Client: The target is an Apea-like HEPN domain-containing protein from Bacteria, and the starting binder is an antibody Fv.

Target sequence: MVLVTRYMGAKNIREMMQKDQYIEVFTHTQLGIEKILWDKIVGIFESEKAMLVRKTIEESRGRTDRSNATTGELIKWAHFLGAIDNYEWSDLIDFNKKRNDIIHGHGQWWHFDKKHREALYKGIRFLEKNDF

Starting heavy and light chains: VH: QVQLQQSDAELVKPGASVKISCKASGYIFINYQMHWAKQKPEQGLEWIGYINPYSDITKYNEKFKGKATLTADKSSSTAYMQLNSLTSEDSAVYFCKRVNGNHWGQGTTLTVSS VL: DIQMTQSPASLSVSVGETVTITCRASENILKDLAWYQQKQGKSPQLLVYAATNLADGVPSRFSGSGSGTQYSLKINSLQSEDFGSYYCQHEFSYPYTFGGGTRLEIK

The predicted pose of the binder on its target:
């Protein structure tokens, strides 16, 4: 059976980073981070409770047209629940802030600098440390 | 509090195999890779490889392929490293270390002696 | 594989002096470098992660710096408890190689 996956693995993301495709790198890295964070959170609980926990987290952030947990909120939940440690939390917060700079820079052309590159790598490292 | 408790020192003969254990507590075992390192007396540290206890994915330093085999038992929160076809070059202290942070086992001394 | 060249291999210094240990990576490791201290008979202990961040409980006399291929650990006002061995390690790509180590001896 051939599985169709919507996720890009860390190896392919590194290749995109070497080609300076930074918007795509941030986007694919963010998707992988969210998948891993949900897996870690859900893995703390029994199957029935895991579904309830996921629903509760998605609803607790407010309304449903923003119905998915934002990455920042998911990082906070994962840290609070002990699904990630302080080192992972610190890296993911920096990644998320720098991603938001790029994605939400509406009306302005963002300057991708050394700090953005370092934060992007922190996200890729998180994927690799979770074998994504 | 994260703790990694390794099995006791081993004295073994050349050609034998040994299985060193690393029992984890104080964290969610399947959420983190377990890494292993070798240190011979008066030599530096060498990275052996890791296991992801959730998926059983392993990666090895090429130097240790065929020498070391990494496994994990989710039910006991224990990682294992088996070393095969032992020679005197395998005499060393072996450490487990959780990915991220400062979480090391206490080390297991292996002595391979005729 | 990325080689880590650590220098010096050994150093004999007096309490109160400032020490700098260096690590050169054979390629850019994007600050994915840790420094460890190891006392005889003990496991390594993390001092610095991501090149510049002090690990929990590490005295402020330790500092890490560098980027690209060149990295340093600096110990200001050396204390008697600082003797031992020091190692750098990158975690940029597999295998996660260590530097050859620096033995720091107190004069």
């Amino acid at each position: 059976m051939v599985l169709v996956t919507r996720y890009m693995g860390a190896k392919n993301i590194r290749e995109m980073m070497q080609k300076d495709q930074y918007i795509e790198v941030f986007t694919h890295t963010q998707l992988g981070i969210e998948k891993i964070l949900w897996d870690k959170i859900v893995g703390i609980f029994e199957s029935e409770k895991a579904m309830l926990v996921r629903k509760t987290i998605e609803e607790s952030r407010g309304r449903t047209d923003r119905s998915n947990a934002t990455t920042g909120e998911l990082i906070k939940w994962a840290h609070f629940l002990g699904a990630i440690d302080n080192y992972e939390w610190s890296d993911l917060i920096d990644f998320n802030k720098k991603r938001n700079d790029i994605i939400h820079g509406h009306g302005q052309w963002w300057h991708f600098d050394k700090k953005h590159r370092e934060a992007l790598y922190k996200g890729i490292r998180f994927l690799e440390k979770n074998d994504f | 509090q994260v703790q990694l408790q390794q099995s006791d020192a081993e004295l073994v003969k050349p050609g034998a195999s040994v299985k060193i254990s690393c029992k984890a507590s104080g964290y969610i075992f399947i959420n983190y890779q377990m890494h292993w390192a070798k240190q011979k007396p008066e030599q530096g540290l060498e990275w052996i490889g890791y296991i992801n206890p959730y998926s059983d994915i392993t990666k090895y330093n090429e130097k240790f392929k065929g020498k070391a085999t990494l496994t994990a038992d989710k039910s006991s929160s224990t990682a294992y490293m088996q070393l095969n076809s032992l020679t005197s070059e395998d005499s060393a202290v072996y450490f487990c270390k959780r990915v991220n942070g400062n979480h090391w086992g206490q080390g297991t001394t292996l002595t391979v002696s005729s | 594989d990325i080689q880590m060249t650590q220098s010096p291999a050994s150093l004999s210094v007096s309490v109160g002096e400032t020490v700098t240990i260096t690590c050169r990576a054979s390629e850019n490791i994007l600050k994915d470098l840790a420094w460890y201290q190891q006392k005889q008979g003990k496991s390594p202990q993390l001092l610095v992660y991501a090149a510049t961040n002090l690990a929990d409980g590490v005295p402020s006399r330790f500092s890490g710096s560098g980027s690209g291929t060149q990295y340093s650990l600096k110990i200001n006002s050396l204390q008697s408890e600082d003797f031992g061995s020091y190692y750098c390690q990158h975690e940029f790509s597999y295998p996660y190689t260590f530097g050859g180590g620096t033995r720091l001896e107190i004069k």

No binding data from the bench inform anything here; structures and outcomes alike are computed.

Step 1 combines three heavy-chain mutations, counting residues straight along each chain: I28S and N31Q in CDR-H1, and I57E in CDR-H2. In the starting design, the incumbent, I28 packs against target I44, N31 packs on target K40 and makes a backbone hydrogen bond to it, and I57 rests on target D131. Can you tell me whether the trio improves or worsens binding?

Consultant: Worsens it, by a wide margin in the predictions, so the incumbent stays. None of the three new residues gets a reliable placement. One likely contributor is E57, which brings a negative charge towards the acidic D131, but the three changes can't be separated.

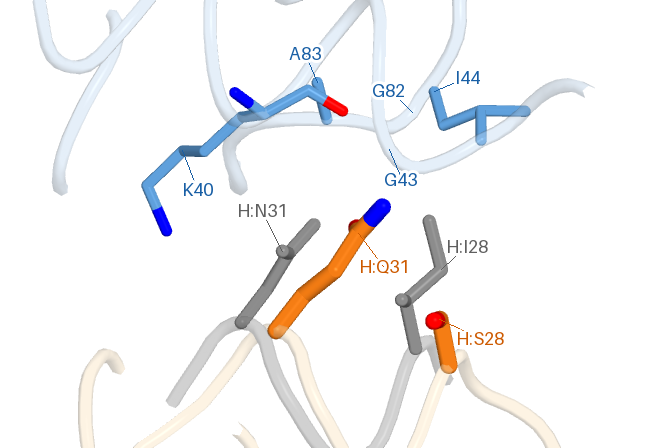
Heavy N31Q and I28S, old side chains gray and new ones orange, laid onto the earlier design's pose beside target K40, G43, I44, G82 and A83 in blue. Throughout, dashed lines are the polar contacts of just the one model drawn; only those that persist from model to model count as bonds in the text.

Client: Step 2 is a single mutation, heavy Y50M in CDR-H2. Y50 hydrogen-bonds to target D131 and packs on it. Can I order Y50M without worrying about losing binding?

Consultant: No, binding is predicted to drop sharply, and Y50 stays. M50 makes only marginal contact with D131. Methionine's nonpolar side chain probably can't replace the hydrogen bond that tyrosine offers this acid.

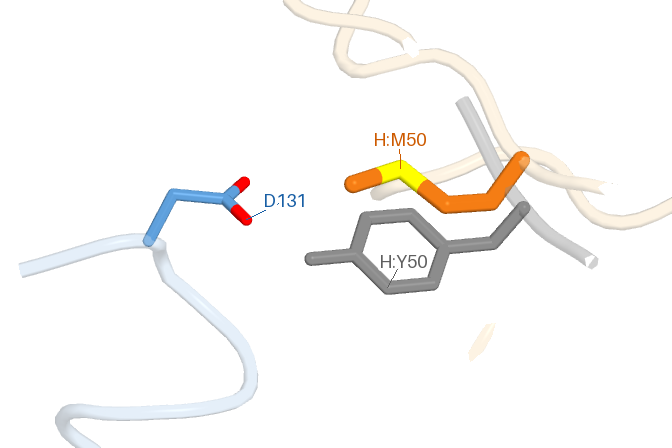
Heavy Y50M beside target D131.

Client: In step 3, light E91 in CDR-L3 becomes tyrosine. E91 forms salt bridges with target R125 and K129, and its backbone hydrogen-bonds to target Y121. How does the E91Y variant bind compared with the incumbent?

Consultant: Much more weakly, according to the model, so E91 remains. Y91 can't be placed with confidence. The plainest inference is charge: tyrosine is neutral, so it gives up the attraction to two basic residues.

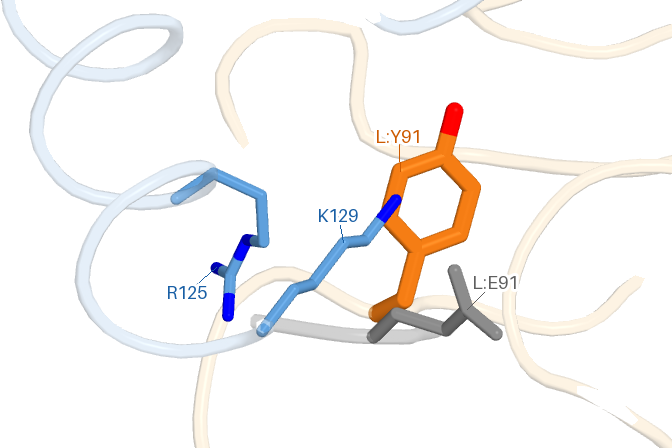
Light E91Y beside target R125 and K129.

Client: Step 4 makes three mutations: heavy Y32N and Q33H in CDR-H1, and light A55I in CDR-L2. The Y32 side chain hydrogen-bonds to the backbone of target D85 and to E88. Q33 reaches the backbone of target E128 and K129, hydrogen-bonds to D131 and packs on K129. A55 only grazes target Y87. Does this set affect how the binder binds?

Consultant: It seems to: predicted binding weakens greatly, and the incumbent is unchanged. The model settles on no trustworthy position for N32, H33 or I55. Asparagine is smaller than tyrosine and lacks its ring, which may cost reach towards D85 and E88, though the blame can't be divided among the three.

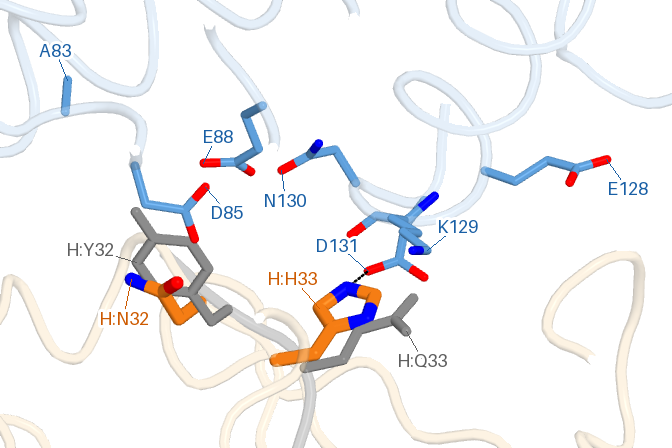
Heavy Q33H and Y32N near target A83, D85, E88, E128, K129, N130 and D131.

Client: Step 5 tries Q33H again, now with heavy N100T in CDR-H3 and light E91D in CDR-L3. Q33 has the contacts just described, N100 hydrogen-bonds to target E88, and E91 holds its salt bridges to R125 and K129. Help me understand the effect on recognition of the target.

Consultant: Recognition suffers badly in the prediction, and all three original residues stay. H33, T100 and D91 all lack a dependable pose. D91 keeps the negative charge and T100 can still hydrogen-bond, so the contacts don't explain the size of the loss or show which mutation causes it.

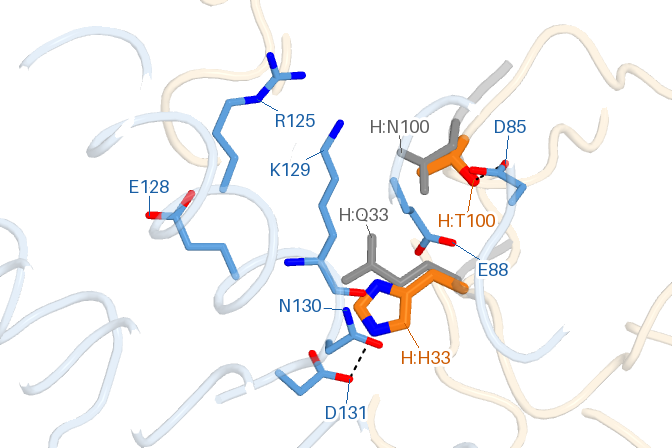
Heavy Q33H and N100T near target D85, E88, R125, E128, K129, N130 and D131.

Client: Step 6 changes only heavy N52 in CDR-H2, to lysine. N52 hydrogen-bonds to target D131 and packs on it. Does N52K strengthen binding?

Consultant: No, binding is expected to get far weaker, and N52 is kept. K52 has no clear placement. A positive charge near D131 sounds attractive on paper, so this result isn't explained by the contacts; perhaps the longer, charged side chain doesn't fit where asparagine does.

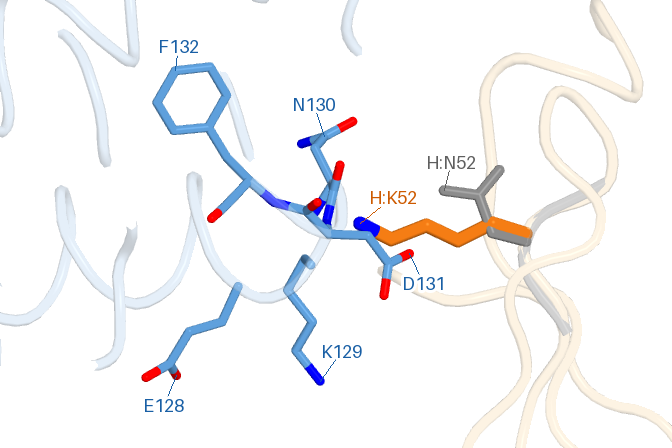
Heavy N52K, laid onto the earlier design's pose, near target E128, K129, N130, D131 and F132.

Client: Step 7 is heavy V99F in CDR-H3. V99 packs on target K129. Does V99F improve or worsen binding?

Consultant: Worsens it, and the predicted loss is large, so V99 stays in the incumbent. F99 isn't confidently positioned. Phenylalanine is much bulkier than valine, and crowding is a reasonable guess, though no contact confirms it.

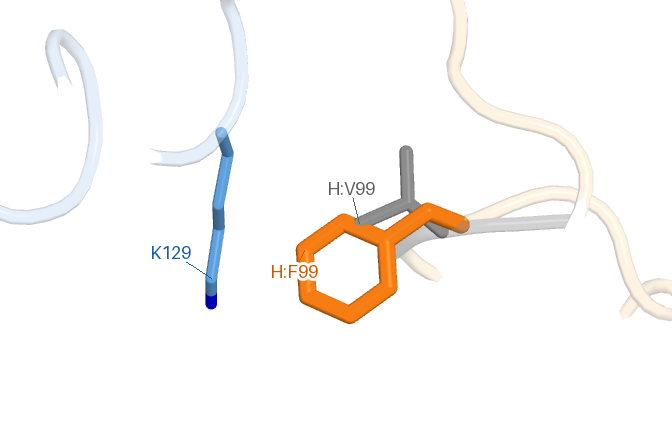
Heavy V99F beside target K129.

Client: Step 8 returns to heavy N52, this time as N52Y. The asparagine still has its hydrogen bond to target D131 and its packing there. Can I order N52Y safely?

Consultant: Not safely: binding is predicted to weaken, though less drastically than with N52K. The incumbent keeps N52. Y52 does pack on target N130 and D131, but the hydrogen bond to D131 is gone. Extra surface contact apparently doesn't repay that polar loss.

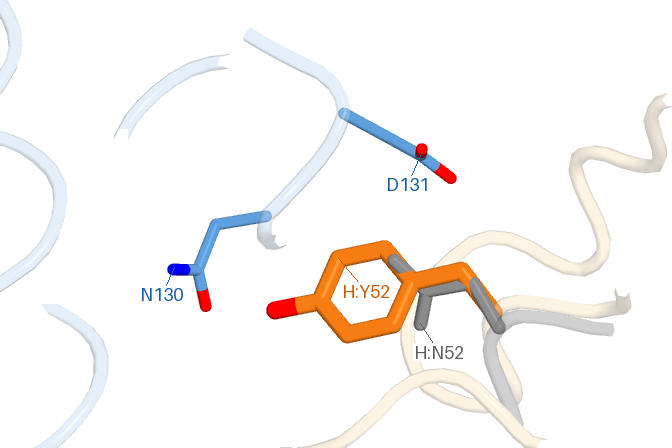
Heavy N52Y beside target N130 and D131.

Client: Step 9 is light L30K in CDR-L1. L30 packs on target R117 and Y121. How does the L30K variant compare with the incumbent?

Consultant: It is modelled as a much weaker binder, so L30 stays. K30 has no well-defined pose. Lysine carries the same positive charge as R117, so repulsion is the likely problem.

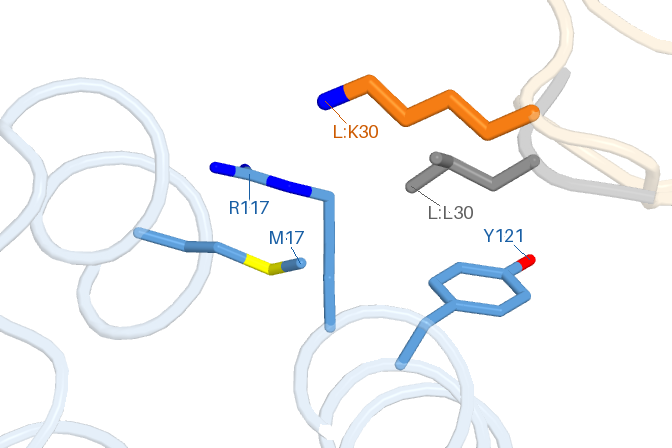
Light L30K, laid onto the earlier design's pose, near target M17, R117 and Y121.

Client: Step 10 pairs two heavy mutations, I57K in CDR-H2 and N100S in CDR-H3. I57 packs on target D131, and N100 hydrogen-bonds to target E88. Does the pair affect binding?

Consultant: It seems to: binding is predicted to improve. Both mutations carry forward, and this design becomes the incumbent. K57 still packs on D131 and adds a salt bridge to it, a natural match of opposite charges. S100 hydrogen-bonds to target D85 and packs on E88. Elsewhere, heavy Y32 now packs on E88, and the backbones of light D56 and F92 gain hydrogen bonds to target Y87 and Y121. The two mutations' shares can't be told apart.

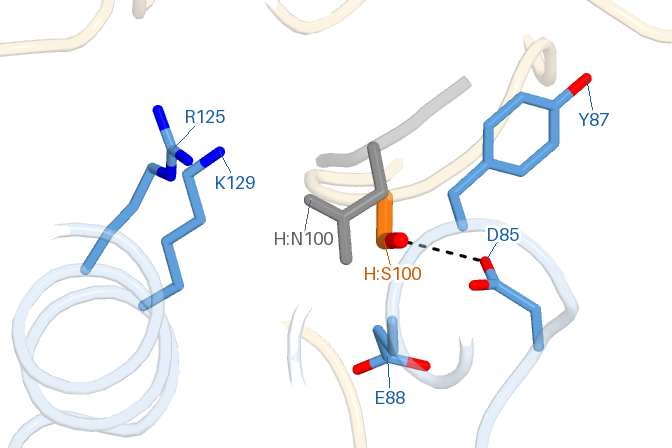
Heavy N100S near target D85, Y87, E88, R125 and K129.

Client: Step 11 puts two light-chain mutations on that incumbent: Y49D in the framework and F92L in CDR-L3. Y49 packs on target Y87. F92 packs on target Y121, and its backbone hydrogen-bonds to R14 and Y121. What happens to recognition?

Consultant: Recognition is expected to suffer, by a clear but not extreme amount, and Y49 and F92 stay. D49 sits near target D91, a like charge, while L92 has only faint contact with R14 and E128. Light D32 also stops packing on Y121. Losing two aromatic side chains beside target tyrosines probably hurts, but neither mutation is tested alone.

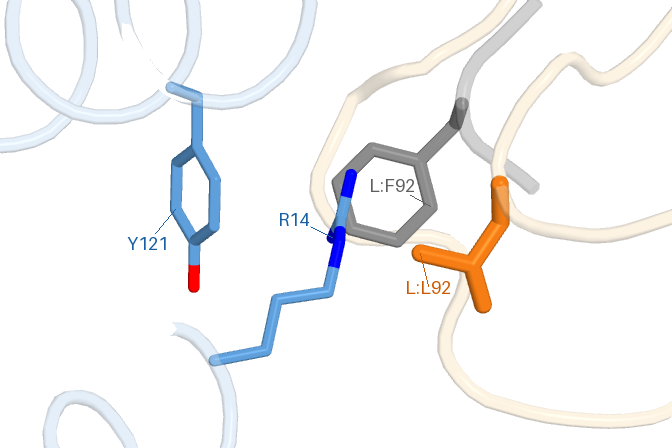
Light F92L beside target R14 and Y121.

Client: Step 12 combines heavy Q33Y in CDR-H1 with heavy Y50E in CDR-H2. Q33 hydrogen-bonds to target D131 and to the backbone of E128 and K129, and packs on K129; Y50 packs on D131 and hydrogen-bonds to it. Does the pair strengthen binding?

Consultant: No, binding is computed to become far weaker, and the incumbent holds. Neither Y33 nor E50 has a convincing pose. E50 would place a negative charge near the acidic D131, a probable source of repulsion, but Q33Y may contribute too.

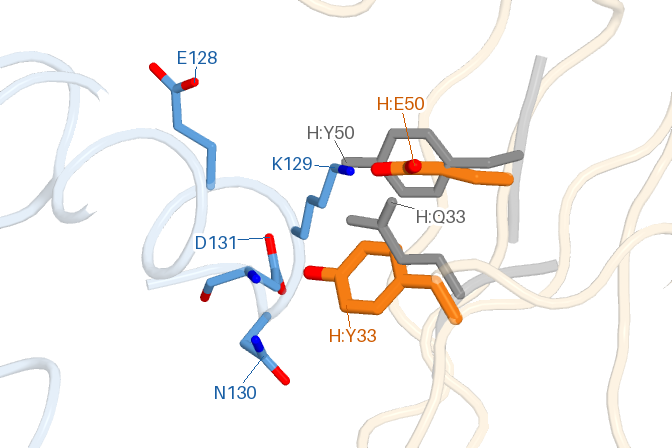
Heavy Q33Y and Y50E near target E128, K129, N130 and D131.

Client: Step 13 mutates heavy S100 to leucine in CDR-H3 and light K31 to histidine in CDR-L1. S100 hydrogen-bonds to target D85 and packs on E88; K31 packs on target E118 and forms a salt bridge with it. Do S100L and K31H together improve or worsen binding?

Consultant: They worsen it heavily in the prediction, so S100 and K31 remain. Neither L100 nor H31 can be located reliably. Leucine's side chain can't hydrogen-bond to D85 as serine does, which may matter, but the pair doesn't isolate it.

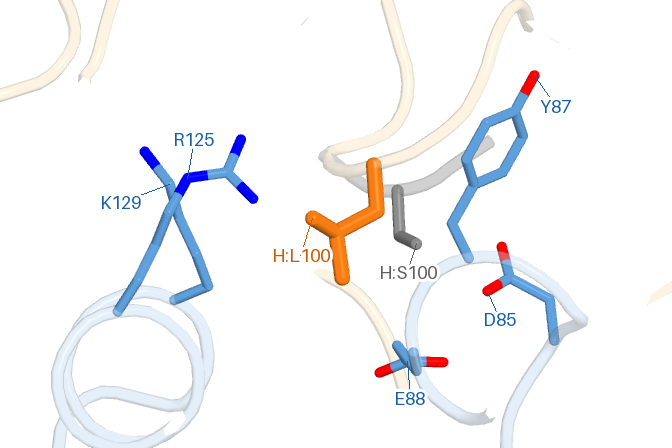
Heavy S100L near target D85, Y87, E88, R125 and K129.

Client: Step 14 comes back to light L30 in CDR-L1, now as L30D. The leucine packs on target R117 and Y121. Can I order L30D without losing binding?

Consultant: Yes, binding is predicted to improve, and L30D joins the incumbent. D30 keeps the packing on R117 and Y121 and adds a salt bridge to R117. That opposite charge is the likely benefit. It comes at some cost: D30 lies near the like-charged E118, heavy N31 no longer packs on K40, and light D32 and F92 each lose a contact with Y121.

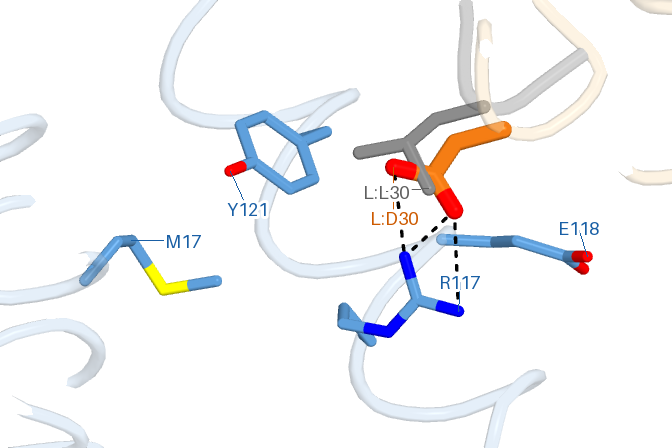
Light L30D near target M17, R117, E118 and Y121.

Client: Step 15 makes three mutations: heavy N31F in CDR-H1, heavy Y54K in CDR-H2 and light K31N in CDR-L1. N31 has a backbone hydrogen bond to target K40, Y54 has no steady target contact, and K31 packs on target E118. How does this variant bind compared with the incumbent?

Consultant: More tightly, the model predicts, so all three mutations are carried forward. F31 keeps the backbone hydrogen bond and packs on K40, I44 and A83. N31 still packs on E118, and K54 touches nothing steadily. The larger aromatic surface of F31 is the most visible gain, but the three aren't tested separately.

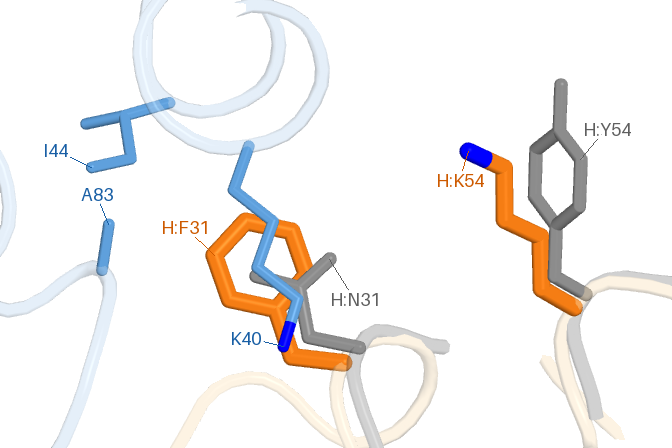
Heavy N31F and Y54K near target K40, I44 and A83.

Client: Which design is the overall best, and how does it differ from the start?

Consultant: The step 15 design, predicted to bind far better than the start. It carries heavy N31F, Y54K, I57K and N100S, and light L30D and K31N.

Final heavy and light chains: VH: QVQLQQSDAELVKPGASVKISCKASGYIFIFYQMHWAKQKPEQGLEWIGYINPKSDKTKYNEKFKGKATLTADKSSSTAYMQLNSLTSEDSAVYFCKRVSGNHWGQGTTLTVSS VL: DIQMTQSPASLSVSVGETVTITCRASENIDNDLAWYQQKQGKSPQLLVYAATNLADGVPSRFSGSGSGTQYSLKINSLQSEDFGSYYCQHEFSYPYTFGGGTRLEIK

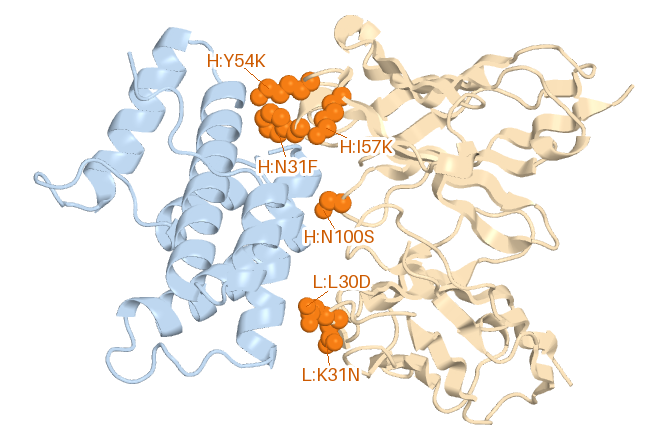
The whole final complex, target pale blue and binder pale orange, with the side chains that differ from the start as orange spheres.

Client: So what does this target want from a binder?

Consultant: The predictions favor matching its charges. Around target D131, keep heavy Y50 and N52, which offer hydrogen bonds, and place a lysine at heavy 57. Position matters, though: lysine at 52 is predicted to fail badly. Avoid acids at 50 and 57, a caution that rests on combined mutations.

Facing the basic residues, light 30 favors aspartate over leucine, and leucine over lysine, because R117 is close by. Light E91 should stay: tyrosine loses heavily there, and even aspartate appears only in a failed combination.

At heavy 100, a small polar serine facing D85 and E88 looks suitable, while leucine and threonine appear only in losing sets. Keep V99 small beside K129. Heavy Q33 is best left alone, since every set that changes it loses, though it is never changed by itself.

For greasy and aromatic contact, heavy 31 seems to suit phenylalanine against K40, I44 and A83, and light Y49 and F92 seem worth keeping beside Y87 and Y121. Both points keep some doubt, because those mutations come in groups.